The target was a WbqC family protein from a Bacteroidota bacterium.

Target sequence: MKVLPAFVWPPQSWVEIAQQERHFRVGYPARLPKGGYYTRYWLPEGRWLSIPVRHAQKHTPFLASWPPDSRWRTYHWRALLTLYGKAPFFYEWKPFLEYLYLEACLPTLQAFCDAILAELARLYGWTFYWSEEPPHTLGWPAREPTILVHLLRVGI

Starting minibinder: MSEEEIAELLAASDELYEELAARLRASGNKEKTYLKAQNEVNQFFQGKLGSRKVMKRAYKIIGDLYELYKELEN

In silico complex, binder last:
């Protein structure tokens, strides 16, 4: 069973692989890289929405978190609402996005990613498990738009 | 899931939380024990997160275990 990288709001190329696999594992490398998609997602309007993960190298990525006074969830929510609030499928996604960014207050990167991947798995019909093994190494495109924007504009 | 099945699941999840919290308090390796506990919660709720009520309970439990881990690691 393949181990995919546990990306937040993954790019479409990741989703295409997940669709081919259907049943897979997700995980982190021993240390989160400085770039990539583990802690951020690319908006086609030309910016990253980044999670301010603190001291990722100090602890296992499975415990990666952020300063308690960070307002990154509110900032991400406002950015998504501003950019995509009129998108054709935003209304369908709004309850989940409000839960994820405003209500759940998930304490770690892994928990936040798990909530996203669980929702995608429900919609696409995947089964996945967390793995301590490092993810399969693939070349990922630089700055590929997050699947979230596709879902908001086009749908599944 | 019926309302009855959801209620039974939520009641069982309360027992799961108490067991995992006790293991965490008793453990010599808090980090590894927390990570195992999180995995057990994920497995307990596998395939059941379509209900918003169940989803909220699952992530409440994970959050509460994390806060306990932080207190104990202090």
């Amino acid at each position: 069973m393949k181990v995919l990288p546990a990306f937040v709001w993954p790019p479409q190329s990741w989703v295409e692989i997940a669709q081919q696999e259907r049943h897979f594992r997700v995980g982190y490398p021993a240390r989160l890289p400085k770039g990539g998609y583990y802690t951020r997602y690319w908006l086609p309007e030309g910016r990253w929405l980044s999670i301010p993960v603190r001291h990722a190298q100090k602890h296992t990525p499975f415990l990666a978190s952020w300063p308690p006074d960070s307002r990154w969830r509110t900032y991400h929510w406002r950015a998504l609402l501003t950019l995509y609030g009129k998108a054709p499928f935003f209304y369908e996604w709004k309850p989940f996005l409000e839960y994820l960014y405003l209500e759940a207050c998930l304490p770690t990167l892994q928990a936040f990613c798990d909530a996203i991947l669980a929702e995608l798995a429900r919609l696409y019909g995947w089964t996945f498990y967390w793995s301590e093994e490092p993810p399969h190494t693939l070349g990922w495109p630089a700055r590929e738009p997050t699947i979230l924007v596709h879902l908001l504009r086009v749908g599944i | 899931m019926s309302e009855e099945e959801i209620a039974e699941l939520l009641a069982a999840s309360d027992e799961l939380y108490e067991e995992l919290a006790a293991r965490l308090r008793a453990s010599g390796n808090k980090e590894k024990t927390y990570l195992k506990a999180q995995n057990e919660v994920n497995q307990f709720f596998q395939g059941k997160l379509g209900s918003r009520k169940v989803m909220k309970r699952a992530y409440k439990i994970i959050g509460d275990l994390y806060e306990l881990y932080k207190e104990l690691e202090n």

All structures and binding changes came from a model's prediction of each variant's interface, not from measurement.

The first mutant was E31S+R52K. In the binder, E31 on helix 2 rested against target L63, and R52 on helix 3 grazed target F96. Predicted affinity decreased, so the starting design remained the reference, the design on which edits were made. S31 had no lasting contact, and although K52 formed a salt bridge with target E103, binder Y59 lost its hydrogen bonds to target D114 and A115. The losses probably outweighed the gains.

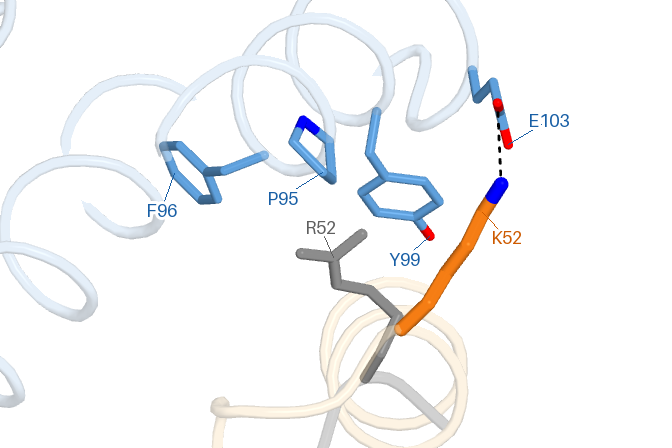
R52K is shown near target F96, Y99 and E103, with the old side chain gray, the new one orange and target residues blue. Here and below, any dashes link polar atoms that lie close in one sampled model; the discussion ignores those that don't recur across predictions.

N42R+E67K changed a helix 2 asparagine that brushed target D114 and W130, and a helix 3 glutamate with no stable contact. It came out far ahead in the prediction and became the reference. R42 lay against target Q110 and formed a salt bridge with D114, while K67 stayed unengaged. Pairing a long cationic side chain with that aspartate was the likelier cause, though the edits were not separated.

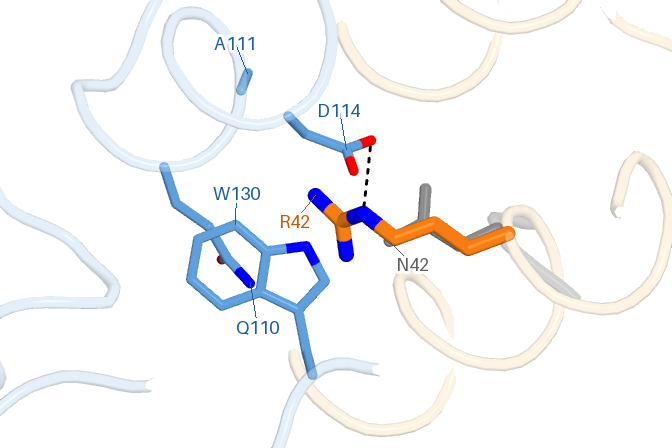
N42R is shown with target Q110, D114 and W130.

G50D+R52Y altered a loop glycine at the edge of target R122, and an arginine that now touched target F96 and paired with E119, close to the like charge of R122. The pair was predicted to be harmless but no help, and was not kept. Y52 leaned on target P95 and F96 and hydrogen-bonded to the F96 backbone, perhaps offsetting the lost salt bridge. D50 hardly reached target R122.

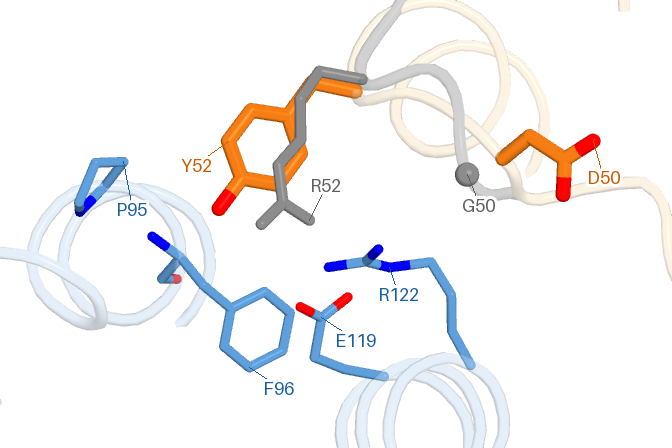
G50D and R52Y appear beside target P95, F96, E119 and R122.

In G63F+Y66F, both on helix 3, the glycine had skimmed target P107 and the tyrosine had covered P107 and T108. The calculation strongly disfavored this mutant. Both phenylalanines met target P107, and F66 retained T108, so the contacts did not explain the drop.

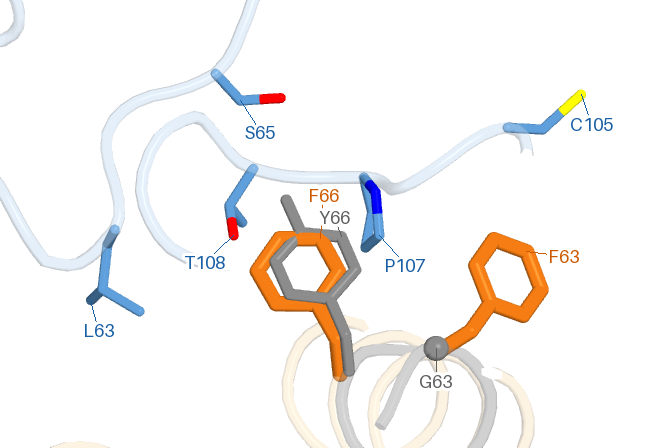
G63F and Y66F are drawn with target P107 and T108.

E31I+R42V replaced the glutamate beside target L63 and the arginine paired with target D114. Predicted affinity fell sharply. I31 preserved its contact, but V42 only grazed the target. A short, uncharged side chain could not supply the salt bridge, which was probably the main cost.

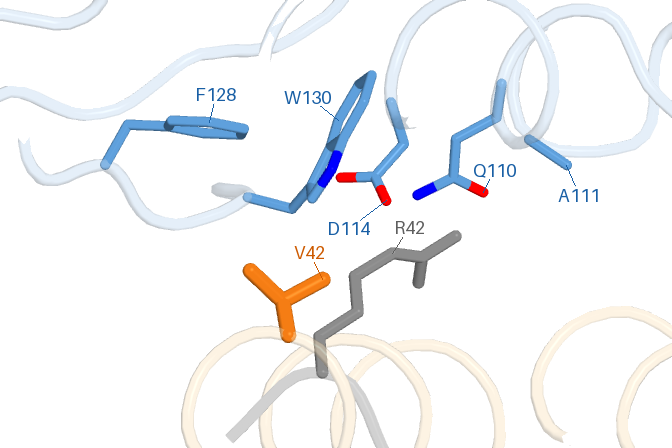
R42V is shown with target D114, F128 and W130.

E31F+R52K revisited the binder's contacts with target L63 at position 31 and with F96 and E119 at position 52. It was inferior by the score. F31 moved to target F62 and E132. K52 paired with target E103 while binder K56 lost that partner, suggesting competition between the lysines, and binder Y59 lost a hydrogen bond to target D114.

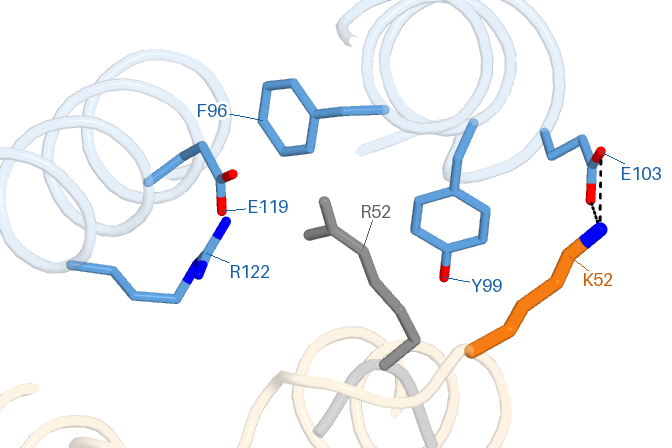
R52K appears with target F96, E103, E119 and R122.

Y59K+G63L changed a helix 3 tyrosine that nestled against target L106 and hydrogen-bonded to D114 and A115, plus the glycine near target P107. It came out far behind in the prediction. The model could not place the binder reliably, plausibly because lysine lacked the ring and hydroxyl that had anchored it.

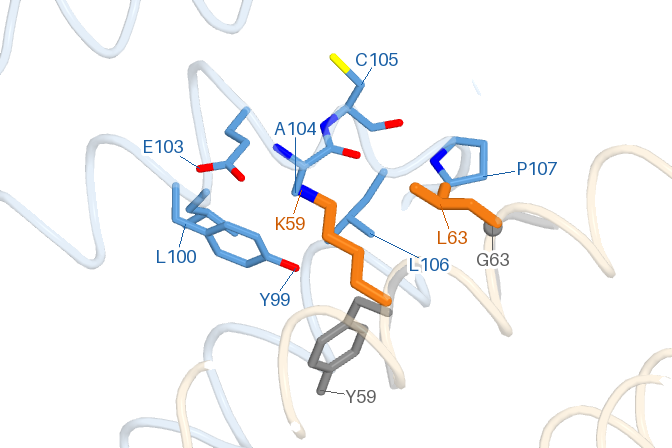
Y59K and G63L are overlaid on the reference pose near target Y99, L106 and P107.

Further along helix 3, I62T+Y66K replaced a light contact with target A111 and the ring over target P107 and T108. This was predicted to be very harmful. No dependable binding arrangement emerged; reducing nonpolar surface at both positions may have been responsible.

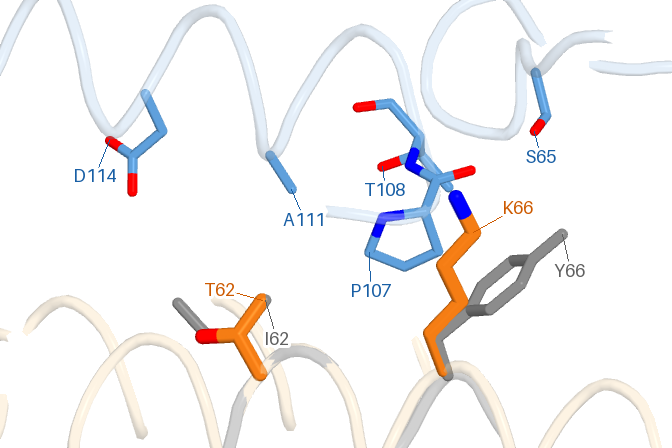
I62T and Y66K are overlaid on the reference pose near target P107, T108 and A111.

R42K+R52K exchanged the arginines paired with target D114 and E119 for lysines. Predicted affinity decreased greatly, and the binder's placement became uncertain. Charge was conserved, so arginine's reach or its broader hydrogen-bonding group probably mattered at one or both sites.

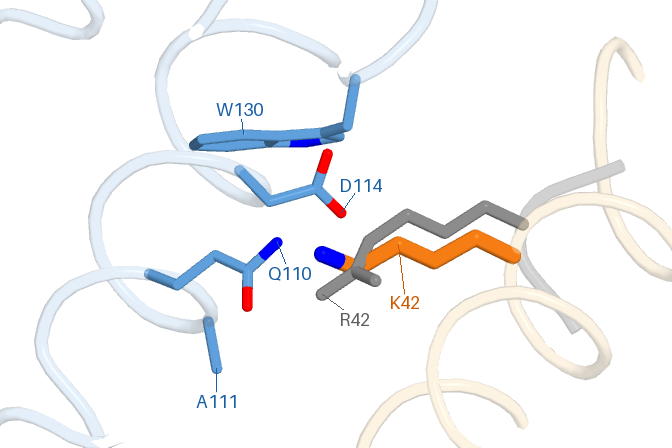
R42K is drawn with target Q110, D114 and W130.

Q38F+Y66F edited a helix 2 glutamine, by now without a stable partner, and the tyrosine on target P107 and T108. The calculation favored it, and it became the reference. F38 settled against target Q110, A111, D114 and W130, while F66 kept the tyrosine's contacts. Binder R42 and Q46 also reached target F128. The ring at 38 likely filled unused space and seated helix 2 against the target's strand, although its effect was not isolated.

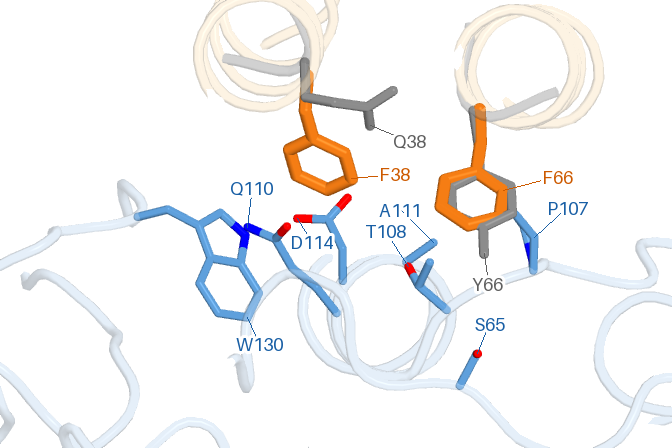
Q38F and Y66F appear with target P107, T108, Q110 and W130.

F38Y+F66Y added a hydroxyl to each of the rings facing target W130 and P107. The mutant was far inferior by the score. Y38 hydrogen-bonded to target D114 but left W130, and binder R42 slipped off target F128. Position 66 kept its partners, suggesting that the polar tip at 38 had disturbed the packing.

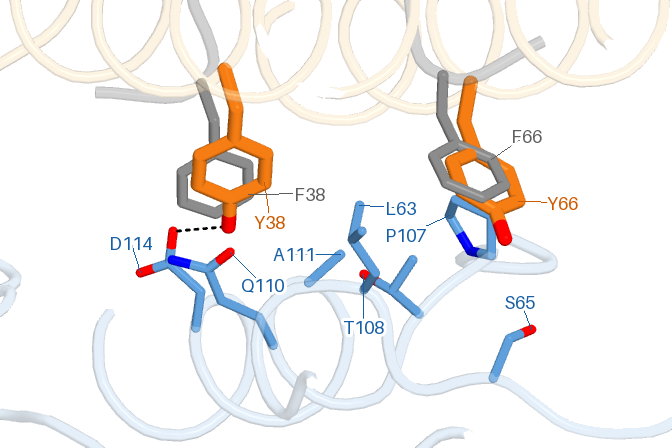
F38Y and F66Y are shown with target P107, T108, Q110 and D114.

R42K+F66Y changed the arginine on target D114 and F128 and the ring on target P107 and T108. It was heavily disfavored by the calculation, with no trustworthy pose. Both mutants containing K42 had now behaved this way, suggesting that lysine could not stand in for arginine there.

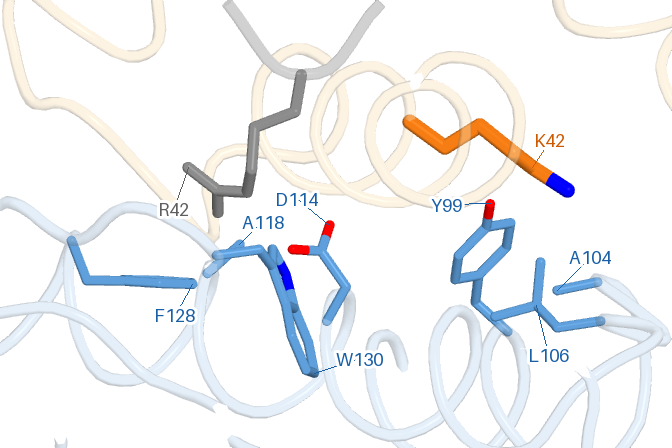
R42K is overlaid on the reference pose near target D114, F128 and W130.

E31R+Y59N replaced the glutamate on target L63 and the tyrosine spanning target L106, D114 and A115. Predicted affinity dropped steeply. The binder shifted, with N59 retaining only target L106 and R31 just reaching E132. Asparagine was probably too short to reproduce the tyrosine's packing and hydrogen bonds.

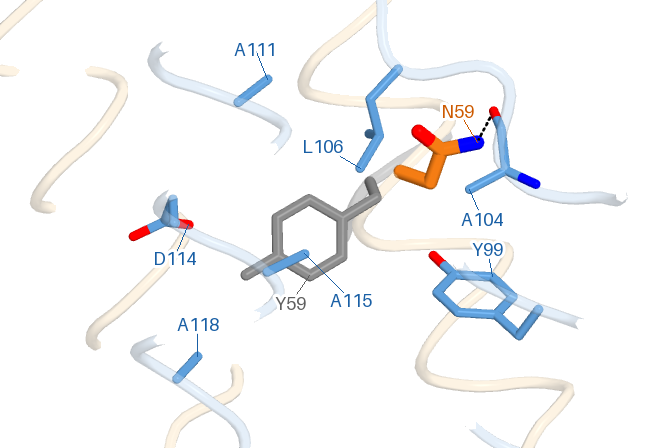
Y59N is drawn with target L106, D114 and A115.

In R52V+G63F, the arginine had been touching target P95 and hydrogen-bonding to its backbone, and the glycine had scarcely met target P107. The pair was predicted to be helpful and became the reference. V52 made no persistent contact, while F63 rested on P107, plausibly a favorable fit of aromatic ring against proline. F63 and F66 together had fared badly earlier, so their value apparently depended on context, which now included F38 and V52.

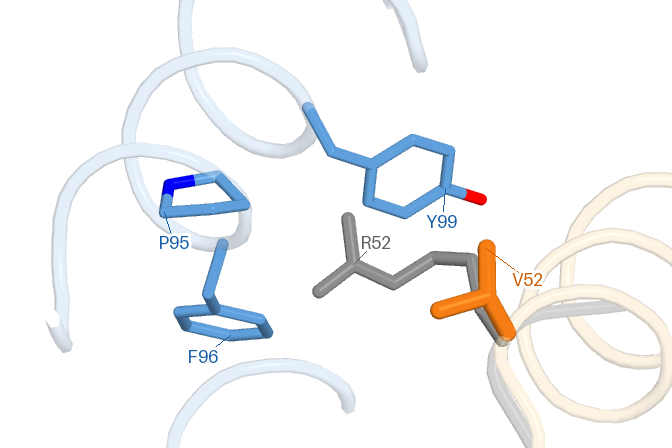
R52V appears beside target P95, F96 and Y99.

Y17K+R42N changed a helix 1 tyrosine with no regular target partner and the arginine on target D114 and F128. It came out behind in the prediction. K17 made no contact either, and N42 offered D114 only a neutral hydrogen bond, likely a weaker substitute for the salt bridge.

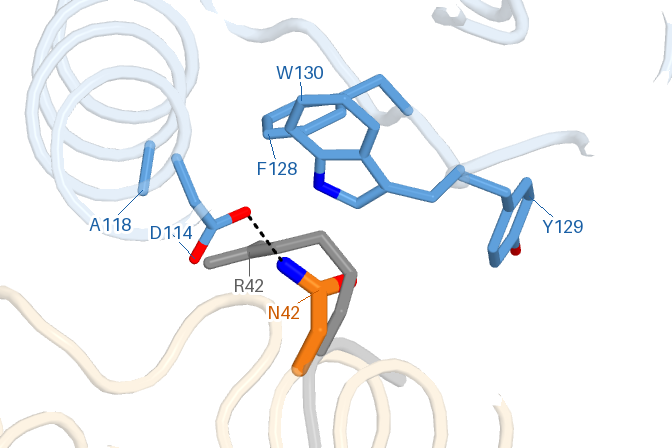
R42N is shown with target D114, F128 and W130.

F38Q+Q46Y replaced the ring beside target W130 and a loop glutamine that touched target T127 and hydrogen-bonded to the F128 backbone. A large decrease in predicted affinity followed. The complex was too uncertain for contacts to be read, perhaps because two holds on the same target strand were altered at once.

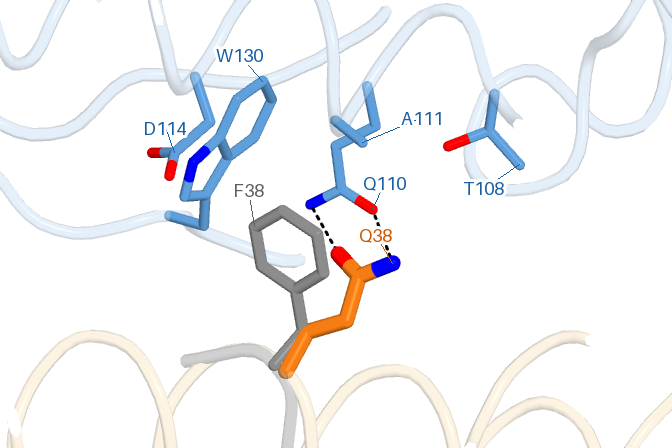
F38Q is drawn with target Q110, A111, D114 and W130.

Near the end of helix 3, F66M+Y69V replaced the rings on target P107 and T108 and on target L63, respectively. The calculation strongly disfavored it. M66 held only T108, V69 lost its contact, and binder E31 also left L63. Broad aromatic side chains seemed better able to cover this patch.

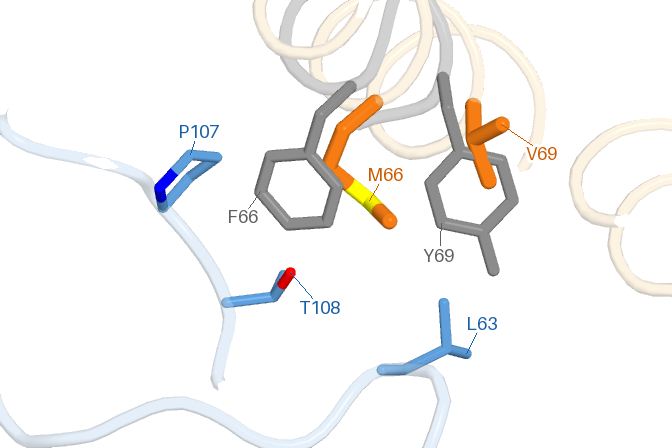
F66M and Y69V appear with target L63, P107 and T108.

F38Q+L49G removed the ring set among target Q110, A111, D114 and W130, along with a loop leucine bordering target A118 and R122. This mutant was much inferior by the score. Q38 hydrogen-bonded to Q110 without replacing the ring's packing, the likely main loss. G49 remained marginal and may also have loosened the loop.

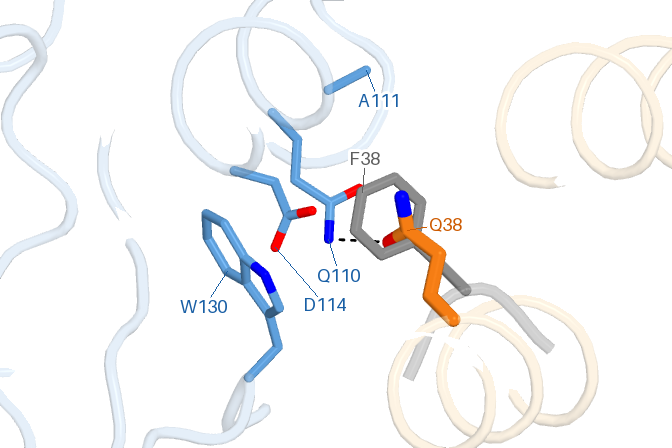
F38Q is shown beside target Q110, A111, D114 and W130.

F38I+Q43E changed that same ring and a helix 2 glutamine lying on target Y129. It finished far behind in the prediction. E43 added a hydrogen bond to Y129, but I38 only skimmed target Q110 and W130. Hydrophobicity alone appeared insufficient without phenylalanine's size and flat shape.

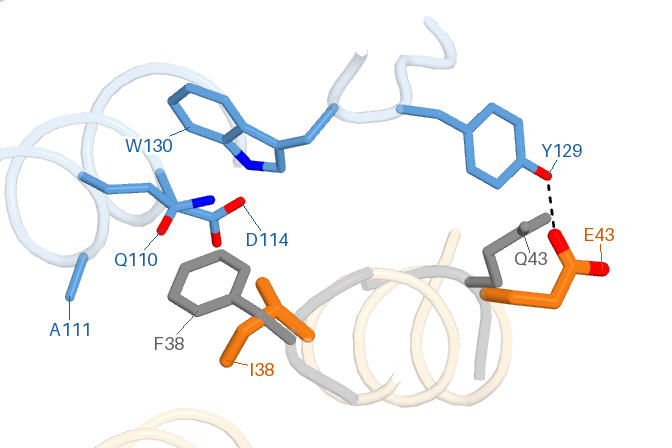
F38I and Q43E are drawn with target Q110, Y129 and W130.

The best design carried Q38F+N42R+R52V+G63F+Y66F+E67K. It came out far ahead of the start in the prediction, with a confidently modelled interface.

Final sequence: MSEEEIAELLAASDELYEELAARLRASGNKEKTYLKAFNEVRQFFQGKLGSVKVMKRAYKIIFDLFKLYKELEN

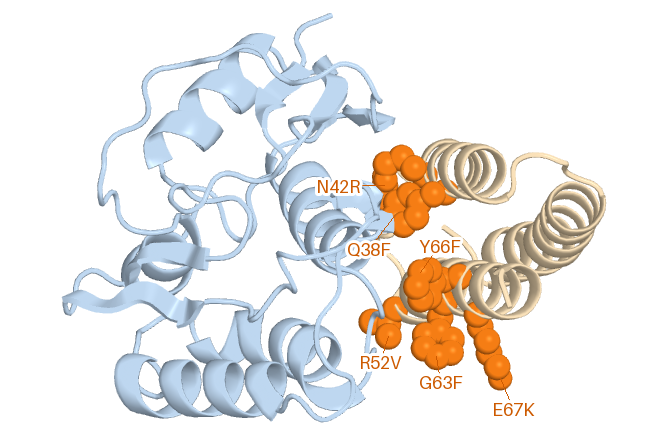
The final complex is shown with the target pale blue, the binder pale orange and the side chains that differ from the start as orange spheres.

The predictions favored a binder that surrounded target D114 with three side chains: phenylalanine at 38, also packing against target W130; arginine at 42, forming the salt bridge; and tyrosine at 59, combining packing with hydrogen bonds. Aromatic residues at binder 63, 66 and 69 covered target P107, T108 and L63, though F63 was favored only alongside F38 and V52. Binder N39 and Q46 supplied amide hydrogen bonds to the target strand's backbone, M55 met target F96 and Y99, and K56 paired with target E103, although none of these was tested alone. Position 52 needed no contact. Judging from paired edits, the changes to avoid were glutamine, isoleucine or tyrosine at 38, lysine or shorter residues at 42, lysine at 52, replacement of E31, and loss of the rings at 59, 66 and 69.